Side-chain swaps in a nanobody against the Still life WH1 domain

The target was the WH1 domain of Drosophila melanogaster Protein still life, isoform SIF type 1: RRDGHLLSSFRLWAEVFHVSASGAGTVKWQQVSEDLVPVNITCIQDSPECIFHITAYNSQVDKILDVRLVQPGTRIGQASECFVYWKDPMTNDTWGLNFTSPIDAKQFRECCSPSFKFS

The starting binder was a 118-residue nanobody (VHH): QVQLVESGGGLVQPGGSLRLSCAASGFTLSEFGMIWVRQAPGKGPEWIAYIRYGISLLRDDSTKGRFTISRDNAKNTLYLQMTSLKPEDTALYYCARMMSPGGDDSYRGPGTQVTVSS

This is the structural model for those sequences.
């Protein structure tokens, strides 16, 4: 759709995790998917900020992930080579995706980066 | 401590079949999501099959009717049954345990080579 950007819709397989904000320094991840699910990443706005709509459904067609990731401004952290996470500024919750390979984790970070507009 | 050891690879002609095994030790296989991944020469790793609990997935339709993932919890062993093999299936195949979100890295075995050639 946009020149120099990754395609406006992208799909990566992951296990989905969530944690509510807490005052403790240690967070406890809750797995919200029972299995590996397709995570859809759609760029829905590219100016003045990039907004990525990240969604996933379980096998019962319940929406288990439905967030917007705004760039620049969202720090995407990495707990391991395959596990990425970010905080949703609207809810202050943290979401995590556990990918099947480091390649997919890298693709997620790159797809959701303002600098990814070109190659 | 944690160990995955693959076996069952080899040289096979197109149309042939192989059954890969992945023996797990140091953890209970049924408590984790497990995957088979392949890596062809000059390409990145590609997950092809996933199993957790009673749910199994194949990544795409090109392997869906040809590959089956299964496990034997009593033997703590994961399997990949491959049939109708094609030269495009030539790769190093390894099993991996999906990592824990608490900072554990994924564990994979050294892999077993599958070579499909006529």
């Amino acid at each position: 759709r946009r020149d120099g950007h990754l395609l406006s819709s992208f799909r990566l397989w992951a296990e989905v995790f969530h944690v509510s904000a807490s005052g403790a320094g240690t967070v406890k991840w809750q797995q919200v998917s029972e299995d590996l699910v397709p995570v859809n990443i759609t760029c829905i706005q590219d100016s003045p900020e990039c907004i990525f709509h990240i969604t996933a459904y379980n096998s019962q067609v319940d929406k288990i992930l439905d967030v917007r990731l705004v760039q620049p401004g969202t720090r995407i952290g990495q707990a391991s080579e395959c596990f990425v996470y970010w905080k949703d500024p609207m809810t202050n919750d943290t979401w995590g995706l556990n990918f099947t390979s480091p390649i997919d984790a890298k693709q997620f970070r790159e797809c959701c980066s303002p600098s990814f507009k070109f190659s | 401590q944690v160990q995955l050891v693959e076996s069952g690879g080899g040289l096979v002609q197109p149309g042939g079949s192989l059954r890969l095994s992945c023996a797990a030790s140091g953890f209970t296989l049924s408590e984790f999501g497990m995957i088979w991944v392949r890596q062809a020469p000059g390409k990145g790793p590609e997950w092809i099959a996933y199993i957790r609990y009673g749910i199994s997935l194949l990544r795409d339709d090109s392997t869906k009717g040809r590959f089956t993932i299964s496990r034997d919890n009593a033997k703590n062993t994961l399997y990949l049954q491959m049939t109708s093999l094609k030269p495009e299936d030539t790769a190093l195949y390894y099993c991996a345990r999906m990592m824990s979100p608490g900072g554990d890295d994924s564990y994979r075995g050294p892999g077993t080579q599958v070579t499909v050639s006529s």

The modelled site on the target spanned strand residues (including Trp13, Glu15, Phe17, Ala79, Ser80, Phe83 and Asn98), loop residues (including Trp29, Glu34 to Leu36, Glu81, Cys82 and Phe99 to Ser101) and the helical Pro102 and Ile103. Every structure and outcome here was computed, not measured. Numbering runs sequentially along each chain and follows no antibody scheme.

1. Introducing p.Arg52Val in the binder's CDR2 and p.Met99Asn in its CDR3 was predicted to lower binding to the target. Neither the start nor the variant could be placed reliably on the target, so contacts offered no explanation, and neither swap could be blamed alone. The start remained the current lead.

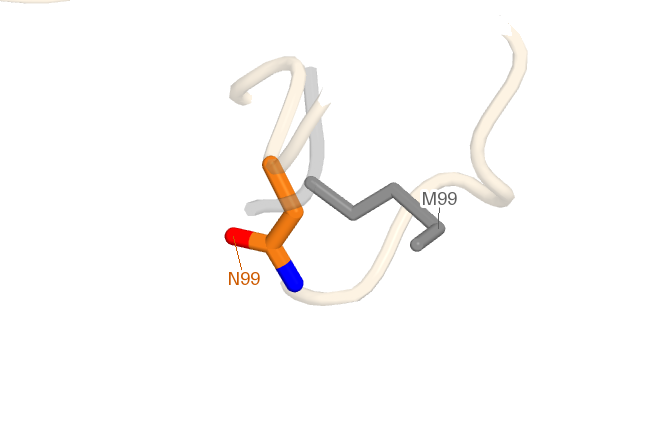
The p.Met99Asn swap is shown with the old binder laid onto the new pose, the old side chain gray and the new one orange; target residues are blue in close-ups, but none is near enough to appear here. Dashes in these pictures mark polar contacts in a single prediction; the description keeps to bonds found in a majority of the models.

2. Once p.Pro101Ile was introduced into CDR3, the nanobody was predicted to be probably a weaker binder. Replacing proline frees the backbone, which might have loosened the loop, but both binding modes were too uncertain to support that idea. The swap was dropped.

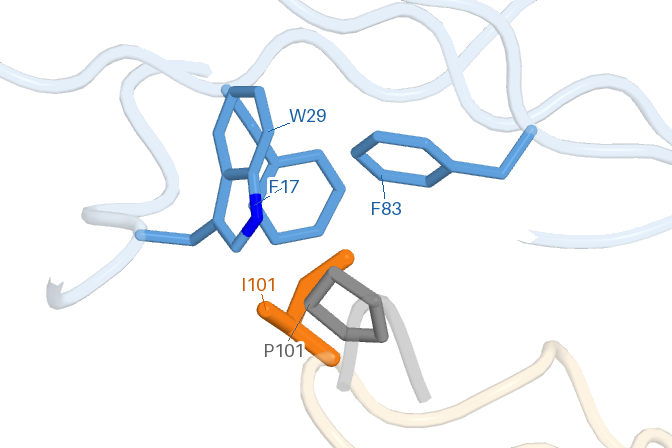
The p.Pro101Ile swap is shown with target Phe17, Trp29 and Phe83.

3. When p.Met98Asn was introduced into CDR3 of the current lead, predicted binding declined. A long, hydrophobic side chain had become a short, polar one. Lost packing was a plausible cause, although there was no dependable pose in which to check it. The binder kept Met98.

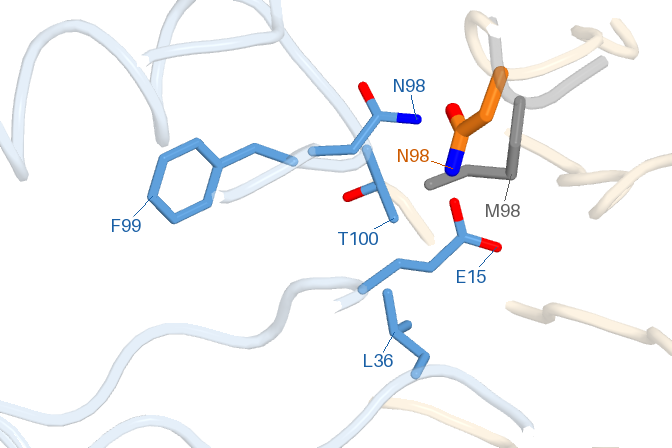
The p.Met98Asn swap is shown with target Glu15, Leu36, Asn98, Phe99 and Thr100.

4. Between the current lead and its CDR3 variant p.Met99Arg, the prediction favored neither. Arginine adds a charge but, like methionine, is long and flexible, which may have been why it was tolerated. The binding mode was still unresolved, and the swap was not kept.

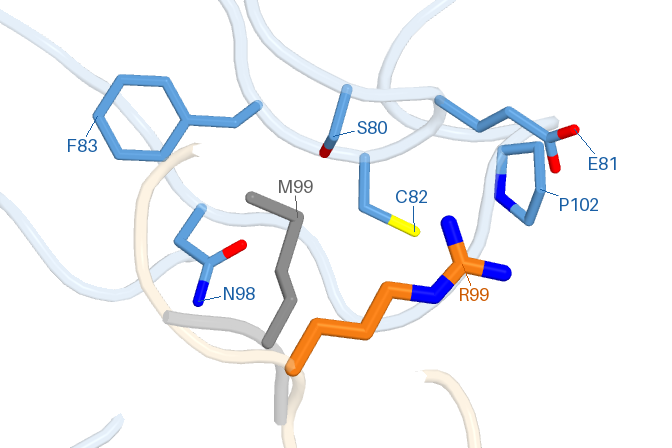
The p.Met99Arg swap is shown with target Ser80 to Phe83, Asn98 and Pro102.

5. With p.Met99Ile included, the binder was expected to underperform the current lead. Again there were no trustworthy contacts to read. Since arginine had been tolerated and the shorter, β-branched isoleucine was not, reach or shape seemed to matter more here than hydrophobicity alone. The current lead stood.

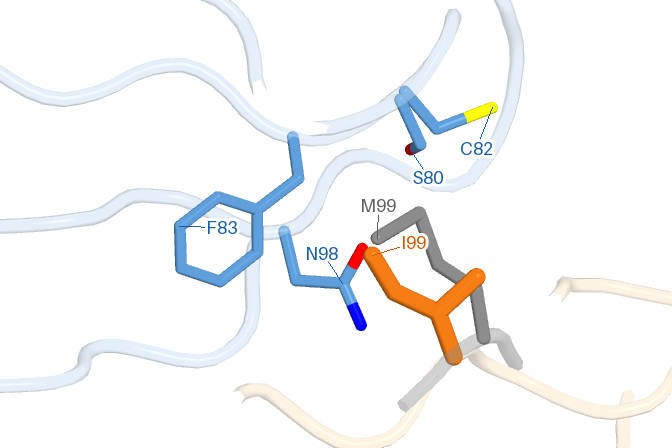
The p.Met99Ile swap is shown with target Ser80, Cys82, Phe83 and Asn98.

6. Introducing p.Ile55Lys in CDR2 and p.Gly103Glu in CDR3 was predicted to raise binding greatly. The complex now had a credible pose, in which binder Lys55 lay against target Glu34 and formed a salt bridge with it, while binder Glu103 only grazed target Ala79 and Ser80. A positive charge beside an acidic loop made chemical sense, but replacing glycine could also have stiffened CDR3, and no round separated the two effects. Both swaps were carried forward.

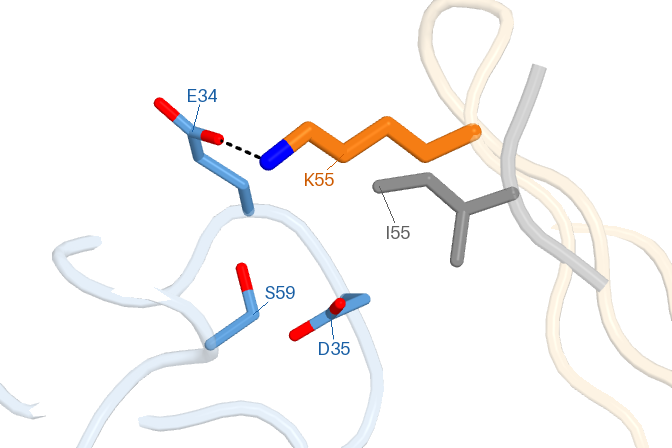
The p.Ile55Lys swap is shown with target Glu34, Asp35 and Ser59.

7. Once p.Lys55Arg and p.Met98Arg were introduced, modelled binding became neither tighter nor weaker. Binder Arg55 preserved the packing and salt bridge with target Glu34. Binder Met98 had rested on target Glu15 and Thr100; arginine gave up the Thr100 packing, paired with the charge of Glu15 and hydrogen-bonded to the backbone of target Asn98 and Phe99. Nearby, binder Met99 lost its packing against target Glu81 and Cys82. Gains and losses may have cancelled, and neither swap was kept.

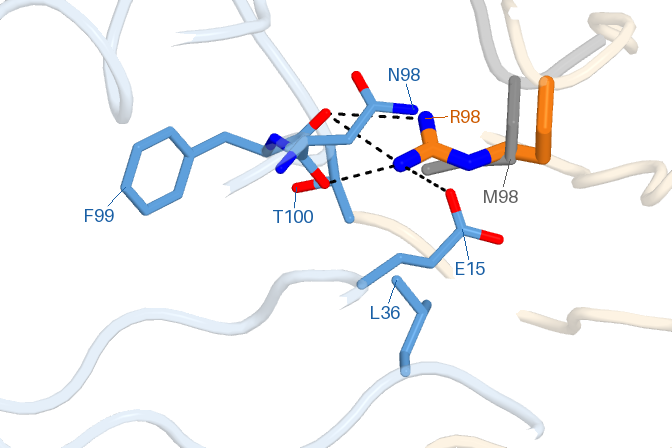
The p.Met98Arg swap is shown with target Glu15, Leu36, Asn98, Phe99 and Thr100.

8. When p.Pro101Ile was introduced again, now into the lead from round 6, predicted binding held steady. Isoleucine sat against target Phe17, Trp29 and Phe83, just as proline had. This aromatic patch appeared to accept either compact nonpolar side chain, though the probable loss in round 2 suggested that the tolerance depended on the rest of the binder. Proline stayed.

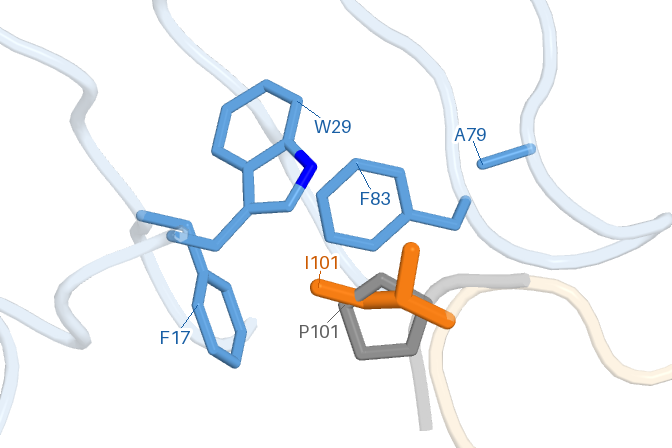
The p.Pro101Ile swap is shown with target Phe17, Trp29, Ala79 and Phe83.

9. Of the current lead and its CDR3 variant p.Ser106Tyr, the better predicted binder was the variant. Serine had scarcely reached target Glu81. Tyrosine packed against target Cys82, Ser101 and Pro102 and made a hydrogen bond to the backbone of target Thr100. The large ring presumably covered surface that serine was too small to use. This variant became the current lead.

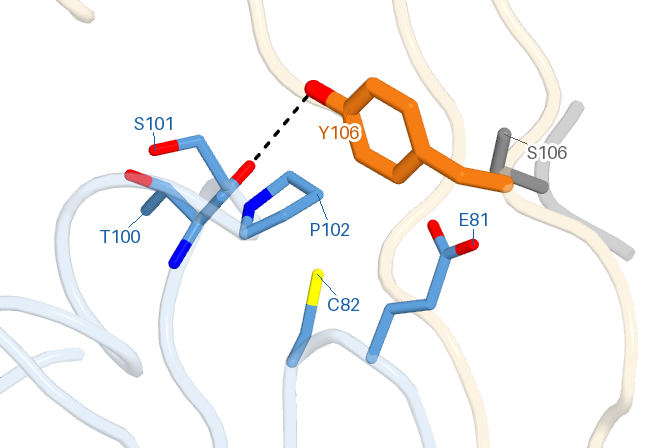
The p.Ser106Tyr swap is shown with target Glu81, Cys82, Thr100, Ser101 and Pro102.

10. With p.Met98Arg included as the only swap, the binder was expected to fall far behind the current lead. As in round 7, arginine formed a salt bridge with target Glu15 and hydrogen bonds to the target backbone, but this time it retained none of methionine's packing on target Glu15 or Thr100. A backbone hydrogen bond between binder Gly102 and target Ala79 also disappeared. The new polar contacts perhaps could not repay these losses. The neutral variant of round 7 had carried Arg55 and Ser106, so the cost apparently depended on context. Methionine was retained.

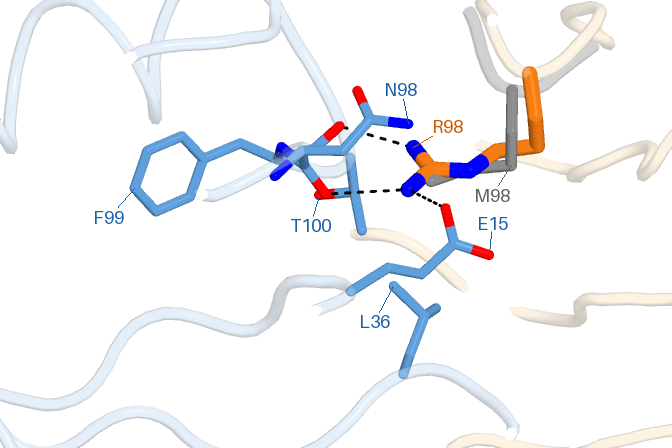
The p.Met98Arg swap is shown with target Glu15, Leu36, Asn98, Phe99 and Thr100.

11. Introducing p.Tyr106Asp was predicted to lower binding sharply. Aspartate made no lasting contact with the target, forfeiting the packing on Cys82, Ser101 and Pro102 and the hydrogen bond to Thr100. Both small polar residues at binder position 106 had now fared worse than tyrosine, which pointed to a need for bulk. A negative charge near target Glu81 may have added to the penalty. Tyrosine stayed.

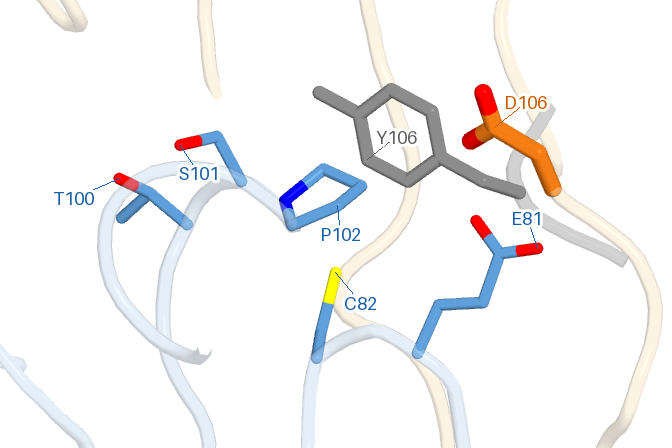
The p.Tyr106Asp swap is shown with target Glu81, Cys82, Thr100, Ser101 and Pro102.

12. Once p.Met99Phe was introduced, the nanobody became a tighter binder in the prediction. Methionine had lain along target Ser80, Glu81 and Cys82. Phenylalanine instead packed against target Ala79, Ser80, Phe83 and Asn98, and its backbone kept the hydrogen bond to Asn98. A broad, flat ring may have fitted these strand residues better than the flexible or shorter side chains tried here. The gain came even though binder Gly102 and Tyr106 lost their hydrogen bonds to the target backbone. The swap joined the current lead.

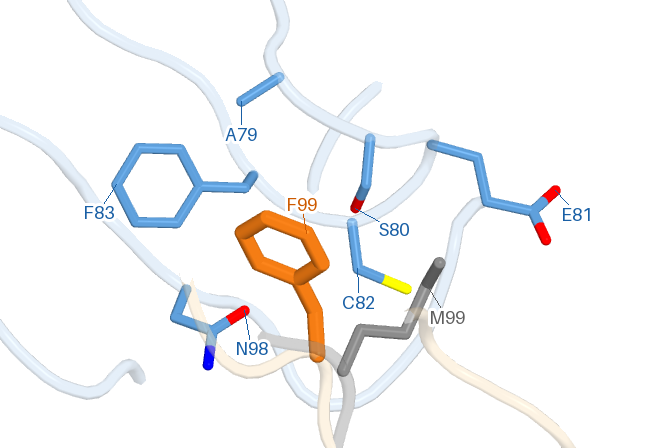
The p.Met99Phe swap is shown with target Ala79 to Phe83 and Asn98.

13. When p.Ser100Asp was introduced into CDR3, computed binding stayed about level. Neither side chain engaged the target consistently, which probably explained the indifference, even though both neighbors in the loop were interface residues. The swap was set aside.

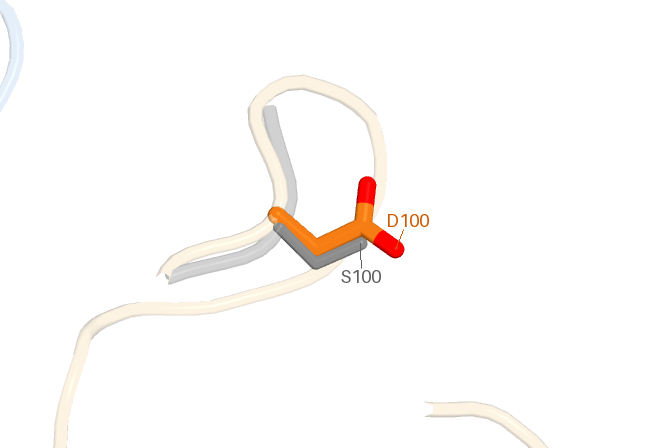
The p.Ser100Asp swap is shown with no target residue near enough to be drawn.

14. Of the current lead and its CDR2 variant p.Arg59Asn, neither was predicted to bind better. Arginine had only brushed target Trp13, and asparagine made no persistent contact, so there seemed little to lose. A new salt bridge between binder Asp61 and target Arg11 brought no net advantage, and the current lead was unchanged.

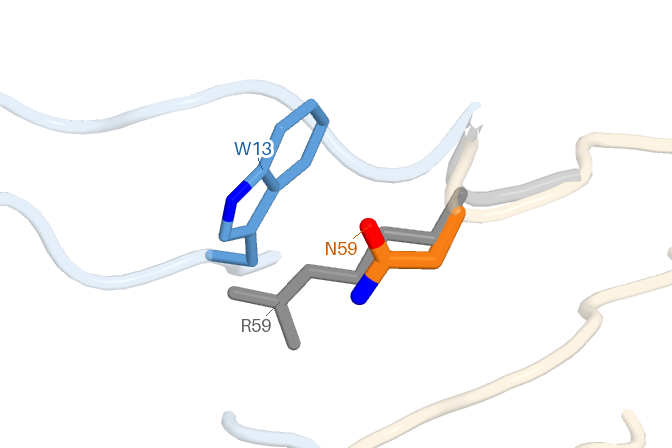
The p.Arg59Asn swap is shown with target Trp13.

15. With p.Asp105Tyr included in CDR3, the binder was expected to trail the current lead. Aspartate had made marginal contact with target Ser80, and tyrosine found no stable partner. Elsewhere, binder Arg52 and Tyr106 gained hydrogen bonds, while binder Pro45 and Leu57 lost some packing. These mixed changes did not clearly explain the decline. The swap was dropped.

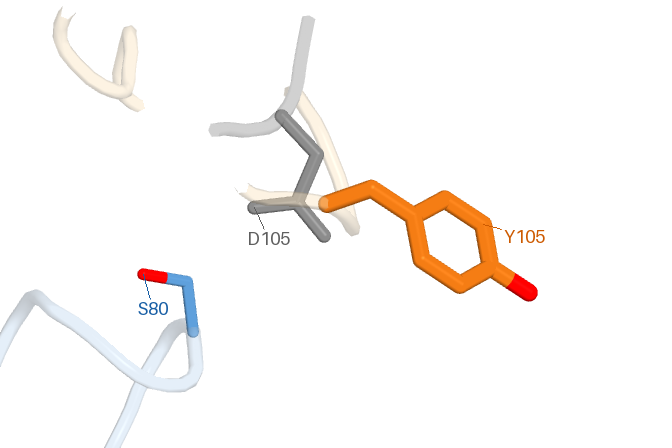
The p.Asp105Tyr swap is shown with target Ser80.

The best design overall came from round 12 and carried p.Ile55Lys, p.Met99Phe, p.Gly103Glu and p.Ser106Tyr. It was predicted to bind far better than the start, and its interface was modelled with moderate confidence.

Its sequence was: QVQLVESGGGLVQPGGSLRLSCAASGFTLSEFGMIWVRQAPGKGPEWIAYIRYGKSLLRDDSTKGRFTISRDNAKNTLYLQMTSLKPEDTALYYCARMFSPGEDDYYRGPGTQVTVSS

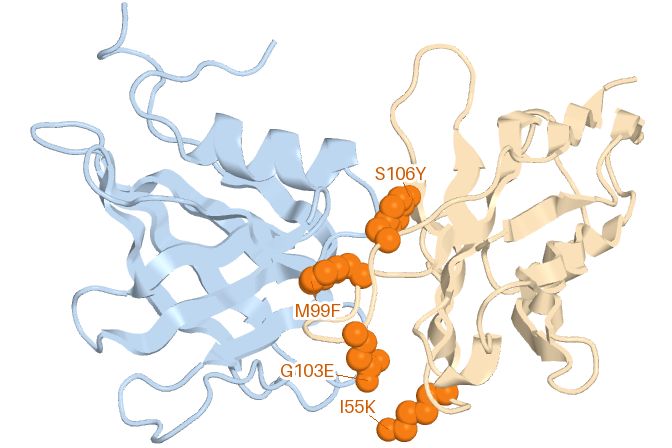
The whole final complex is shown with the target pale blue, the binder pale orange and the side chains that differ from the start as orange spheres.

Against this target, the predictions favored a CDR3 rich in hydrophobic packing: Met98 on target Glu15, Asn98 and Thr100; Phe99 on the strand surface around target Phe83; a compact nonpolar residue at 101 on target Phe17, Trp29 and Phe83; and Tyr106 on target Cys82 and Pro102. They also favored a positive side chain at binder position 55, facing target Glu34, although its benefit was seen only together with binder Glu103. In the final model, binder Tyr50 and Arg52 made polar contacts with target Glu15, and binder Ile35, Pro45, Trp47 and Leu57 added packing, but none of these was tested alone.

The swaps at binder positions 59 and 100 made little predicted difference. The predictions argued against asparagine at binder position 98, arginine as a lone swap there, isoleucine at 99, tyrosine at 105 and small polar residues at 106. Added aromatic bulk was favored only where the ring found target surface to cover.